# Lab notebook: nanobody mutations against a putative glyoxalase-related enzyme

The target is a putative enzyme related to lactoylglutathione lyase, from Actinomycetes; the chain used may be one domain of it.

Target sequence: MSEWQNGIGWFEIGTDDVGSTEAFYGSVFGWQFSAQGPYREVTTPARKSIRGGVFPTEGHAPNYATFYIVVADVPGTCAAAVAAGGKVLAPPTDGPDGLVFAHLSDPTGNHIAVYSPQTGKDV

Starting nanobody, numbered sequentially along the chain: QVQLVESGGGLVQSGDSLRLSCTASGRGFDKLYLGWYRQAPGKRRELVADIGLLGATEYADSVKGRFTISRDNTKDTVYLQMNSLKPEDTAVYYCNAVDNKYASDYWGKGTQVTVSS

Modelled complex:
Amino acid sequence: MSEWQNGIGWFEIGTDDVGSTEAFYGSVFGWQFSAQGPYREVTTPARKSIRGGVFPTEGHAPNYATFYIVVADVPGTCAAAVAAGGKVLAPPTDGPDGLVFAHLSDPTGNHIAVYSPQTGKDV
Amino acid sequence: QVQLVESGGGLVQSGDSLRLSCTASGRGFDKLYLGWYRQAPGKRRELVADIGLLGATEYADSVKGRFTISRDNTKDTVYLQMNSLKPEDTAVYYCNAVDNKYASDYWGKGTQVTVSS
Repeated sequence: MSEWQNGIGWFEIGTDDVGSTEAFYGSVFGWQFSAQGPYREVTTPARKSIRGGVFPTEGHAPNYATFYIVVADVPGTCAAAVAAGGKVLAPPTDGPDGLVFAHLSDPTGNHIAVYSPQTGKDV
Repeated sequence: QVQLVESGGGLVQSGDSLRLSCTASGRGFDKLYLGWYRQAPGKRRELVADIGLLGATEYADSVKGRFTISRDNTKDTVYLQMNSLKPEDTAVYYCNAVDNKYASDYWGKGTQVTVSS
């Protein structure tokens, strides 16, 4: 298994006000944000940290702060999560560069996410 | 998909300086956490220095004050300036890059540094 598997590889802040969100994290923590497209990628000033994103909910969902767990098989993980008492909030979806992701609720109602990065090609 | 190529190693005398370079190919160099590691014969690979996306650094205690890591995102290159070299700095030096978005670690093939007394 990859040394990343079942660890946290990405975080995400869902917000109905991207501008205020970016201003807050930028001023308090020194985070920087990509200017490309509606999804904003976050870079922190820490020596080591995971990166994350800011998702514009546009009022279609409550604001959230969550993390993405790295898994090999997103559809299979969704099935296992349901069997363990969780729920699928957003079904497996293709992201950029072959990423697959899904959003889940654990049995107590916490919003979490999972993703499978596109496999880097071994030699 | 990142390939790393180190250069600048060689044989030098104690007290000399060397600068190692590591050039990355592929997209997204500005999204990589970069580091230099070294491995001496019979020893485990150890961190020498690393540098974050916005320039924050850390150094092994044994090299603090003598070595400096830096990155140039316009050249897709990370450097290790090694001053006041000692025989115990003798090792193969490896460039490392980490891309957490794709859960990937990349390693160069290494460059030999040998410091004679």

Every structure and outcome below is a structure prediction model's opinion of the interface; none was measured at the bench.

## L53Y

This mutant changed L53, in CDR2, to tyrosine. Its predicted affinity decreased relative to the parent, the starting design. L53 packed against the target's T43 and R51, and Y53 was modelled against the same two residues, so the contacts do not explain the loss. Tyrosine's greater bulk may fit less well in this spot. The parent kept L53.

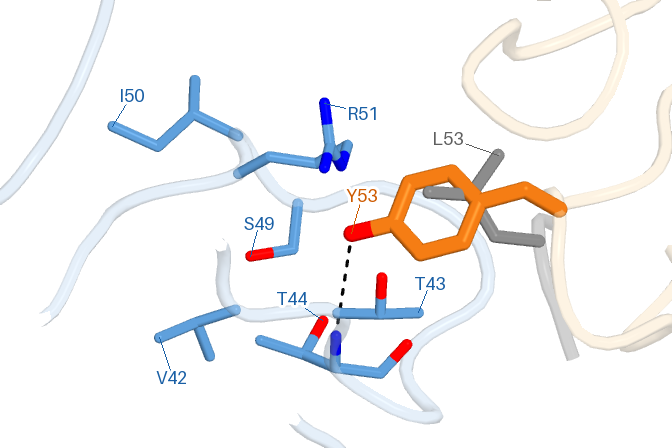
Close-up of L53Y, with the old side chain in gray, the new one in orange and target residues V42, T43, T44, S49, I50 and R51 in blue. The close-ups each come from a single predicted structure, whose polar contacts are dashed; the text follows the consensus of the predictions, so the two can differ.

## L53F/K101T

Here L53 in CDR2 became phenylalanine and K101 in CDR3 became threonine. The mutant fell far behind the parent in the prediction, and the model could not place it reliably on the target. In the parent, K101 packed on W10, formed a salt bridge with E41, and used its own backbone to hydrogen-bond Y115. Threonine has no charge to offer E41, which probably hurt, but F53 arrived at the same time and the two effects cannot be separated. Neither mutation was kept.

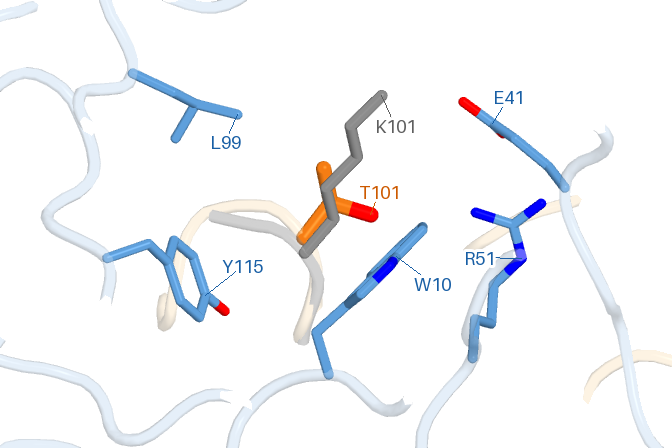
Close-up of K101T, showing target residues W10, E41, R51, L99 and Y115.

## L53I/N100S

This mutant paired L53I in CDR2 with N100S in CDR3. The modelled interface improved, and both mutations passed into the new parent. I53 kept the packing on T43 and R51. S100 kept everything N100 had done: packing on W4 and I50, side-chain hydrogen bonds to the backbone of G9 and R51, and a hydrogen bond from its own backbone to Y115. The visible gain lay next door, where the binder's unchanged D99 formed a salt bridge with the target's R51. That pairing of opposite charges may have helped, though which mutation brought it about is unresolved.

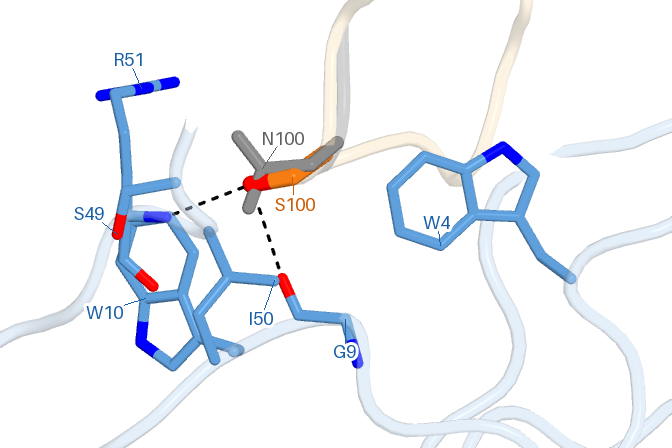
Close-up of N100S, showing target residues W4, G9, W10, S49, I50 and R51.

## I53Y/A103V

Tyrosine now replaced I53 in CDR2, and valine replaced A103 in CDR3. Predicted binding weakened severely, with no dependable placement on the target. In the parent, I53 packed on T43 and R51, while A103 packed on W4 and V70 and made backbone hydrogen bonds to S2 and W4. Both new side chains are larger than the old ones, so crowding is a plausible cause, but the pair does not reveal which was responsible. I53 and A103 stayed in the parent.

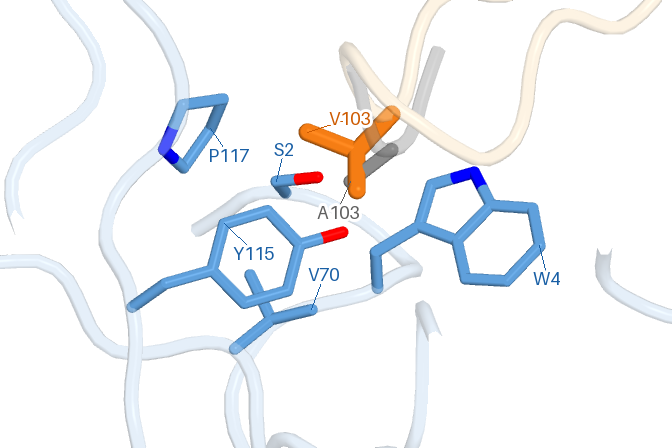
Close-up of A103V, showing target residues S2, W4, V70, Y115 and P117.

## T57N/D105K

This mutant carried T57N at the end of CDR2 and D105K at the end of CDR3. It came out ahead of the parent in the prediction, and both mutations were carried forward. Residue 57 only grazed R47 before and after. At 105 the change was clear: D105 had hydrogen-bonded W4 but sat near E3, a residue of like charge, whereas K105 packed on E3 and formed a salt bridge with it. Replacing repulsion with attraction is the likeliest reason for the gain, though T57N was not tested alone. The improvement came despite losses elsewhere: V98's packing on W4, the D99 salt bridge with R51, and S100's hydrogen bond to the backbone of G9. D50 gained a salt bridge with K48, and Y102 now packed on P117.

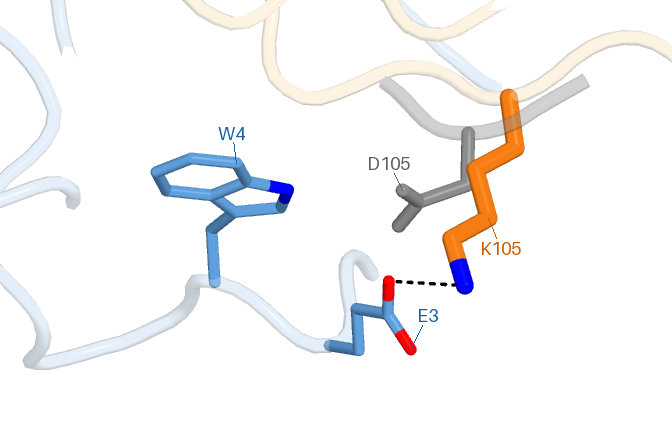
Close-up of D105K, showing target residues E3 and W4.

## R27N/S100H

R27 in CDR1 became asparagine and S100 in CDR3 became histidine. The prediction put this mutant level with the parent, which was retained. R27 had formed a salt bridge with the target's D97, and N27 made no lasting contact. S100 had packed on W4; H100 packed on W4 and I50 and also hydrogen-bonded W4. V98 and K105 gained packing on W4, while Y102 lost P117. One reading is that the new contacts around W4 offset the lost charge pair, but the combined test cannot confirm it.

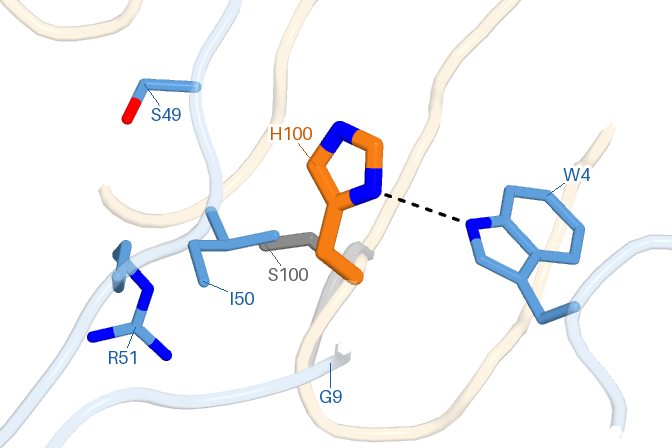
Close-up of S100H, showing target residues W4, G9, S49, I50 and R51.

## Y33I/A56S

This mutant combined Y33I in CDR1 with A56S in CDR2. Its predicted affinity decreased sharply. Y33 had packed on R47, K48 and S49 and hydrogen-bonded the backbone of S49; I33 merely brushed R47 and S49. At the other position, A56's packing on R47 gave way to hydrogen bonds from S56 to the backbone of P45 and R47. Isoleucine has neither an aromatic ring nor a hydroxyl, so the loss of Y33's contacts probably mattered, although A56S may have contributed. The parent was unchanged.

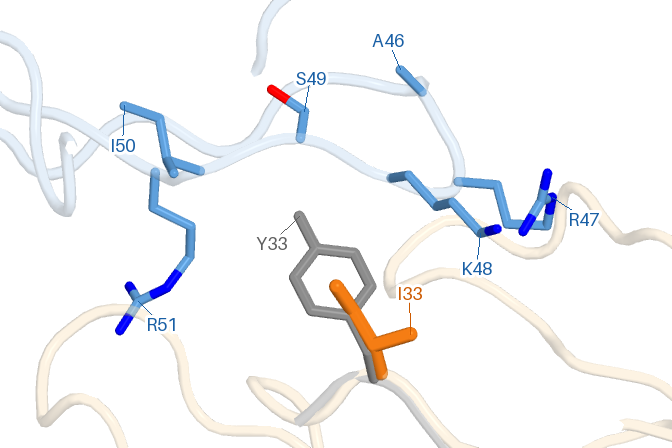
Close-up of Y33I, showing target residues A46, R47, K48, S49, I50 and R51.

## Y102K

Y102, in CDR3, became lysine. Predicted binding was essentially unchanged, and the parent kept its tyrosine. Y102 had hydrogen-bonded D97 and packed on D97 and P117, whereas K102 touched P117 and Q118 only lightly. The contacts alone would suggest a loss. Lysine's positive charge might still be favorable in the neighborhood of acidic D97, but no salt bridge was modelled, so this remains a guess.

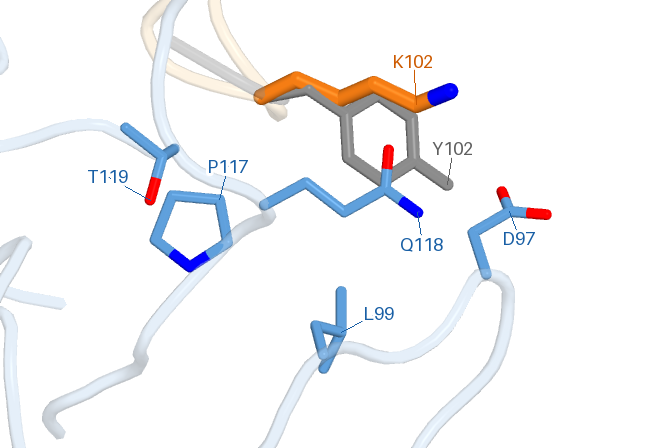
Close-up of Y102K, showing target residues D97, L99, P117, Q118 and T119.

## E58D/K101Y

In this mutant E58 in CDR2 was shortened to aspartate and K101 in CDR3 became tyrosine. It ranked behind the parent in the prediction, so neither mutation was kept. E58 had packed on R47 and formed a salt bridge with it; D58 kept only the packing. Y101 still packed on W10, added L99 and held the backbone hydrogen bond to Y115, but K101's salt bridge with E41 was gone. K31 formed a new one with E41, V98 packed on W4 and S100 on I50, while Y102 lost P117. Losing two charge pairs at the mutated positions may have outweighed these gains, with the share of each mutation unknown.

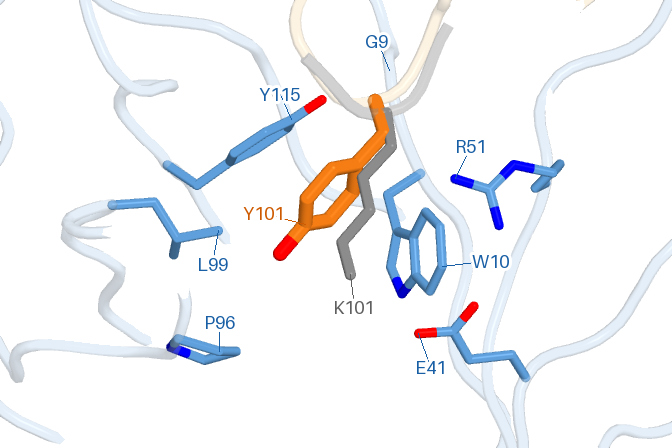
Close-up of K101Y, showing target residues G9, W10, E41, R51, P96, L99 and Y115.

## Y102V

Y102 was mutated again, this time to valine. The modelled interface deteriorated, and the tyrosine stayed. The hydrogen bond to D97 and the packing on D97 and P117 were reduced to a faint touch on P117, and D50 lost its packing on R47. Valine is small and nonpolar, so it has nothing polar or charged to offer D97, a plausible reason for its falling behind where lysine had held level.

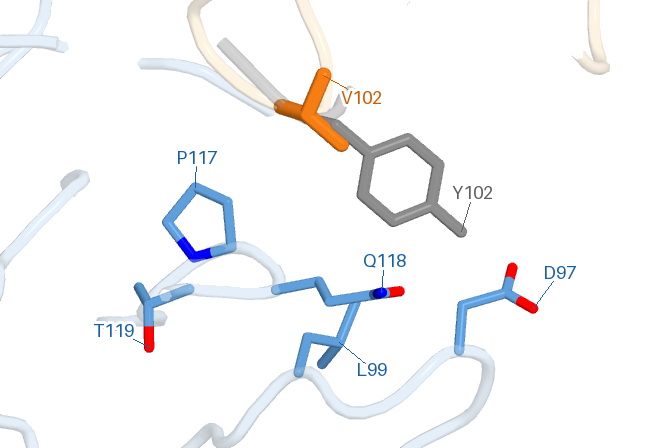
Close-up of Y102V, showing target residues D97, L99, P117, Q118 and T119.

## A56F/S100I

A56 in CDR2 became phenylalanine and S100 in CDR3 became isoleucine. The mutant was predicted to bind far more weakly than the parent, and its position on the target could not be trusted. A56 had packed on R47 and S100 on W4. Phenylalanine is much larger than alanine, and isoleucine gives up serine's polarity; either could be at fault. The parent held on to A56 and S100.

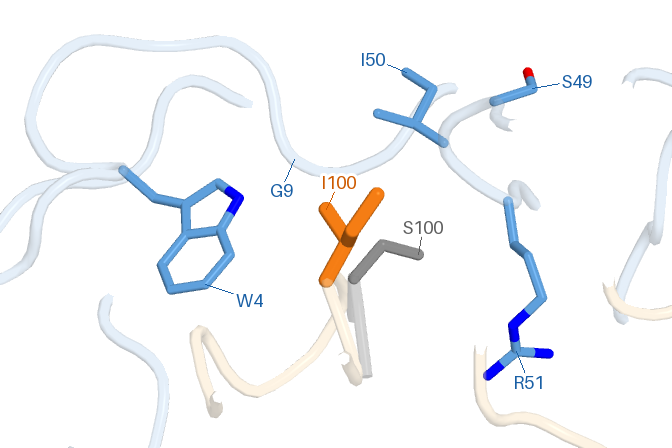
Close-up of S100I, showing target residues W4, G9, S49, I50 and R51.

## Y33G/D50Q

This mutant replaced Y33 in CDR1 with glycine and D50 in CDR2 with glutamine. It finished far behind the parent in the prediction, with no credible arrangement of the complex. Y33 had covered R47, K48 and S49 and hydrogen-bonded the backbone of S49, while D50 packed on R47 and formed salt bridges with R47 and K48. Glycine removes the whole side chain and glutamine removes the negative charge, so losses on both counts are likely, though not separable. Both original residues remained.

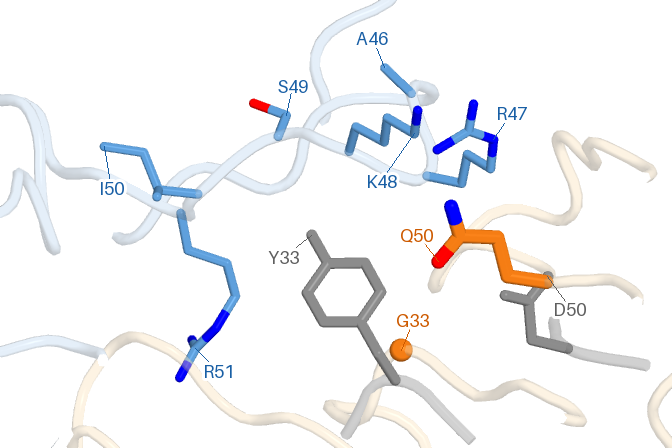
Close-up of Y33G/D50Q, showing target residues A46, R47, K48, S49, I50 and R51.

## S100N

S100, in CDR3, became asparagine, the residue the starting design had there. Predicted affinity increased, and N100 entered the new parent. S100 had packed on W4; N100 instead hydrogen-bonded W4 and the backbone of S49. V98 regained packing on W4, while Y102 lost its packing on P117 and K105 its packing on E3. Asparagine's larger polar side chain, with more to offer in hydrogen bonding, probably suits this spot.

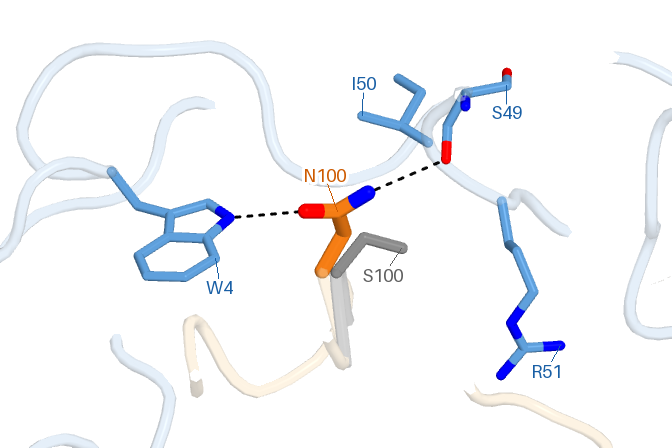
Close-up of S100N, showing target residues W4, S49, I50 and R51.

## G52R

G52, in CDR2, became arginine. This single mutation was predicted to weaken binding drastically, and the complex could not be placed with confidence. G52 had only skimmed A46 and R47. Arginine brings both bulk and a positive charge close to the target's own R47, and either could be harmful. The parent kept its glycine.

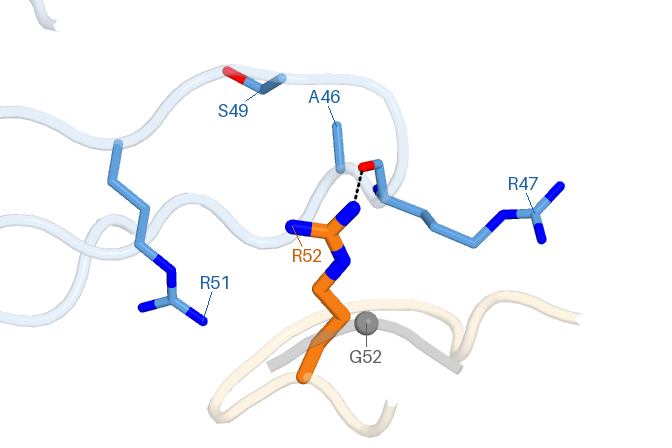
Close-up of G52R, showing target residues A46, R47, S49 and R51.

## K31Q/A103F

K31 in CDR1 became glutamine and A103 in CDR3 became phenylalanine. The modelled interface deteriorated badly. K31 had packed on R51 despite the like charge, and Q31 hydrogen-bonded T43 and R51, which looks no worse locally. F103 packed on W4 and G9, where A103 had packed on W4 alone. Around them, however, Y33 lost S49, I53 lost R51 and V98 lost W4, against a single gain, Y102 on P117. The large ring at 103 may have pushed neighboring contacts aside, but K31Q cannot be excluded. Neither mutation went forward.

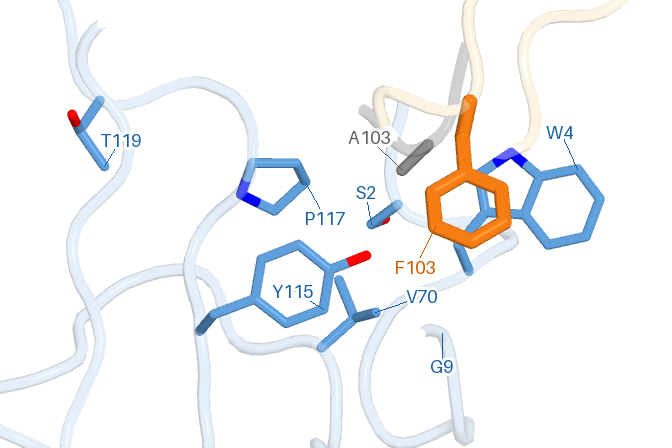
Close-up of A103F, showing target residues S2, W4, G9, V70, Y115, P117 and T119.

## G52L/L54I

This mutant made two CDR2 changes, G52L and L54I. It dropped far below the parent in the prediction, again without a reliable placement. G52 had only skimmed A46 and R47, while L54 packed on Q32, T43, T44 and P45. Added bulk at 52 is a likely problem, and the altered shape at 54 may be another; the pair leaves their shares open. The parent stood.

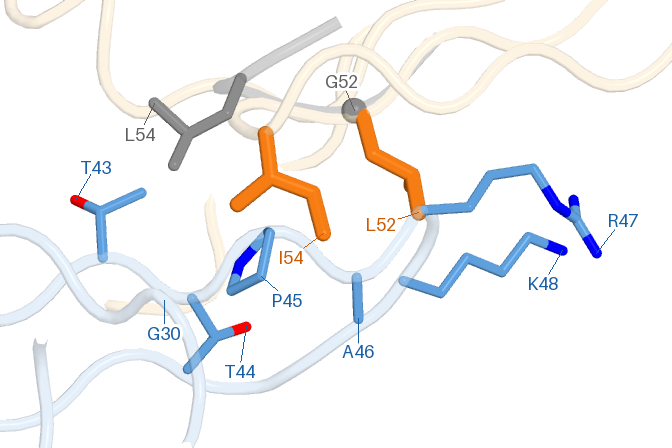
Close-up of L54I/G52L, with the variant laid onto the earlier design's pose, showing target residues G30, T43, T44, P45, A46, R47 and K48.

## L54V

L54, in CDR2, became valine. Predicted affinity decreased steeply, and leucine was retained. Where L54 had packed on Q32, T43, T44 and P45, V54 reached P45 alone. Valine is shorter than leucine, which probably explains the lost contacts.

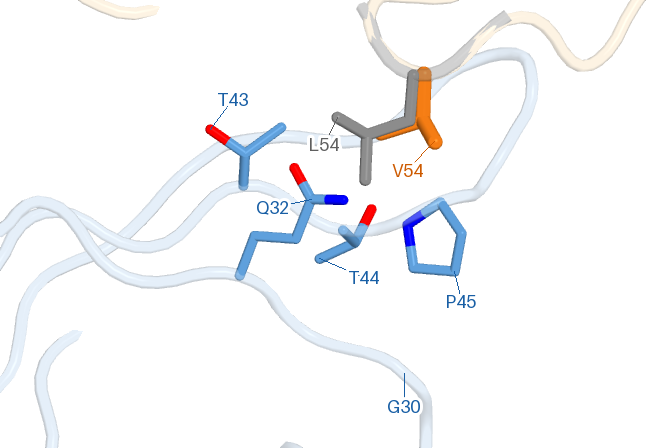
Close-up of L54V, showing target residues G30, Q32, T43, T44 and P45.

## The final design

The best design overall was the parent that gained N100. Because position 100 returned to its original asparagine, it differs from the starting design only by L53I, T57N and D105K. It was predicted to be far better than the start, with a confidently modelled interface.

Final sequence: QVQLVESGGGLVQSGDSLRLSCTASGRGFDKLYLGWYRQAPGKRRELVADIGILGANEYADSVKGRFTISRDNTKDTVYLQMNSLKPEDTAVYYCNAVDNKYASKYWGKGTQVTVSS

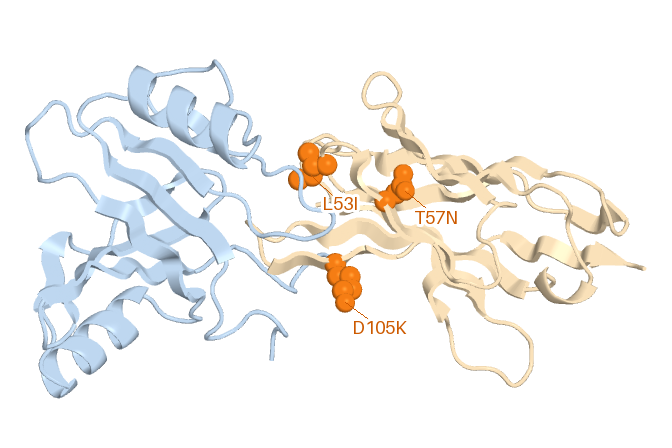
The whole final complex, with the target in pale blue, the binder in pale orange and the side chains that differ from the start as orange spheres.

## What this target wants from a binder

The predictions favor matching charge to charge. The target's basic R47 and K48 are met by acidic D50 and E58, and its acidic E3 and E41 by K105 and K101. Mutants that removed charge at 50, 58 or 101, or shortened the acid at 58, all fell behind, though always with a second mutation present.

CDR2 needs a close fit. Leucine at 54 is the best supported choice, since valine alone cost a great deal. Glycine at 52 should stay small, as arginine alone was also very costly. Isoleucine at 53 belongs to the best design, while every aromatic tried there lost. Alanine at 56 is the cautious choice, because serine and phenylalanine both appeared in failing pairs.

Y33 looks important for covering R47, K48 and S49, though both of its replacements were tested in pairs. Near W4, the predictions favor asparagine over serine at 100 and a small alanine at 103, where larger side chains appeared only in losing pairs. Position 102 is more tolerant: tyrosine or lysine serves, but valine does not.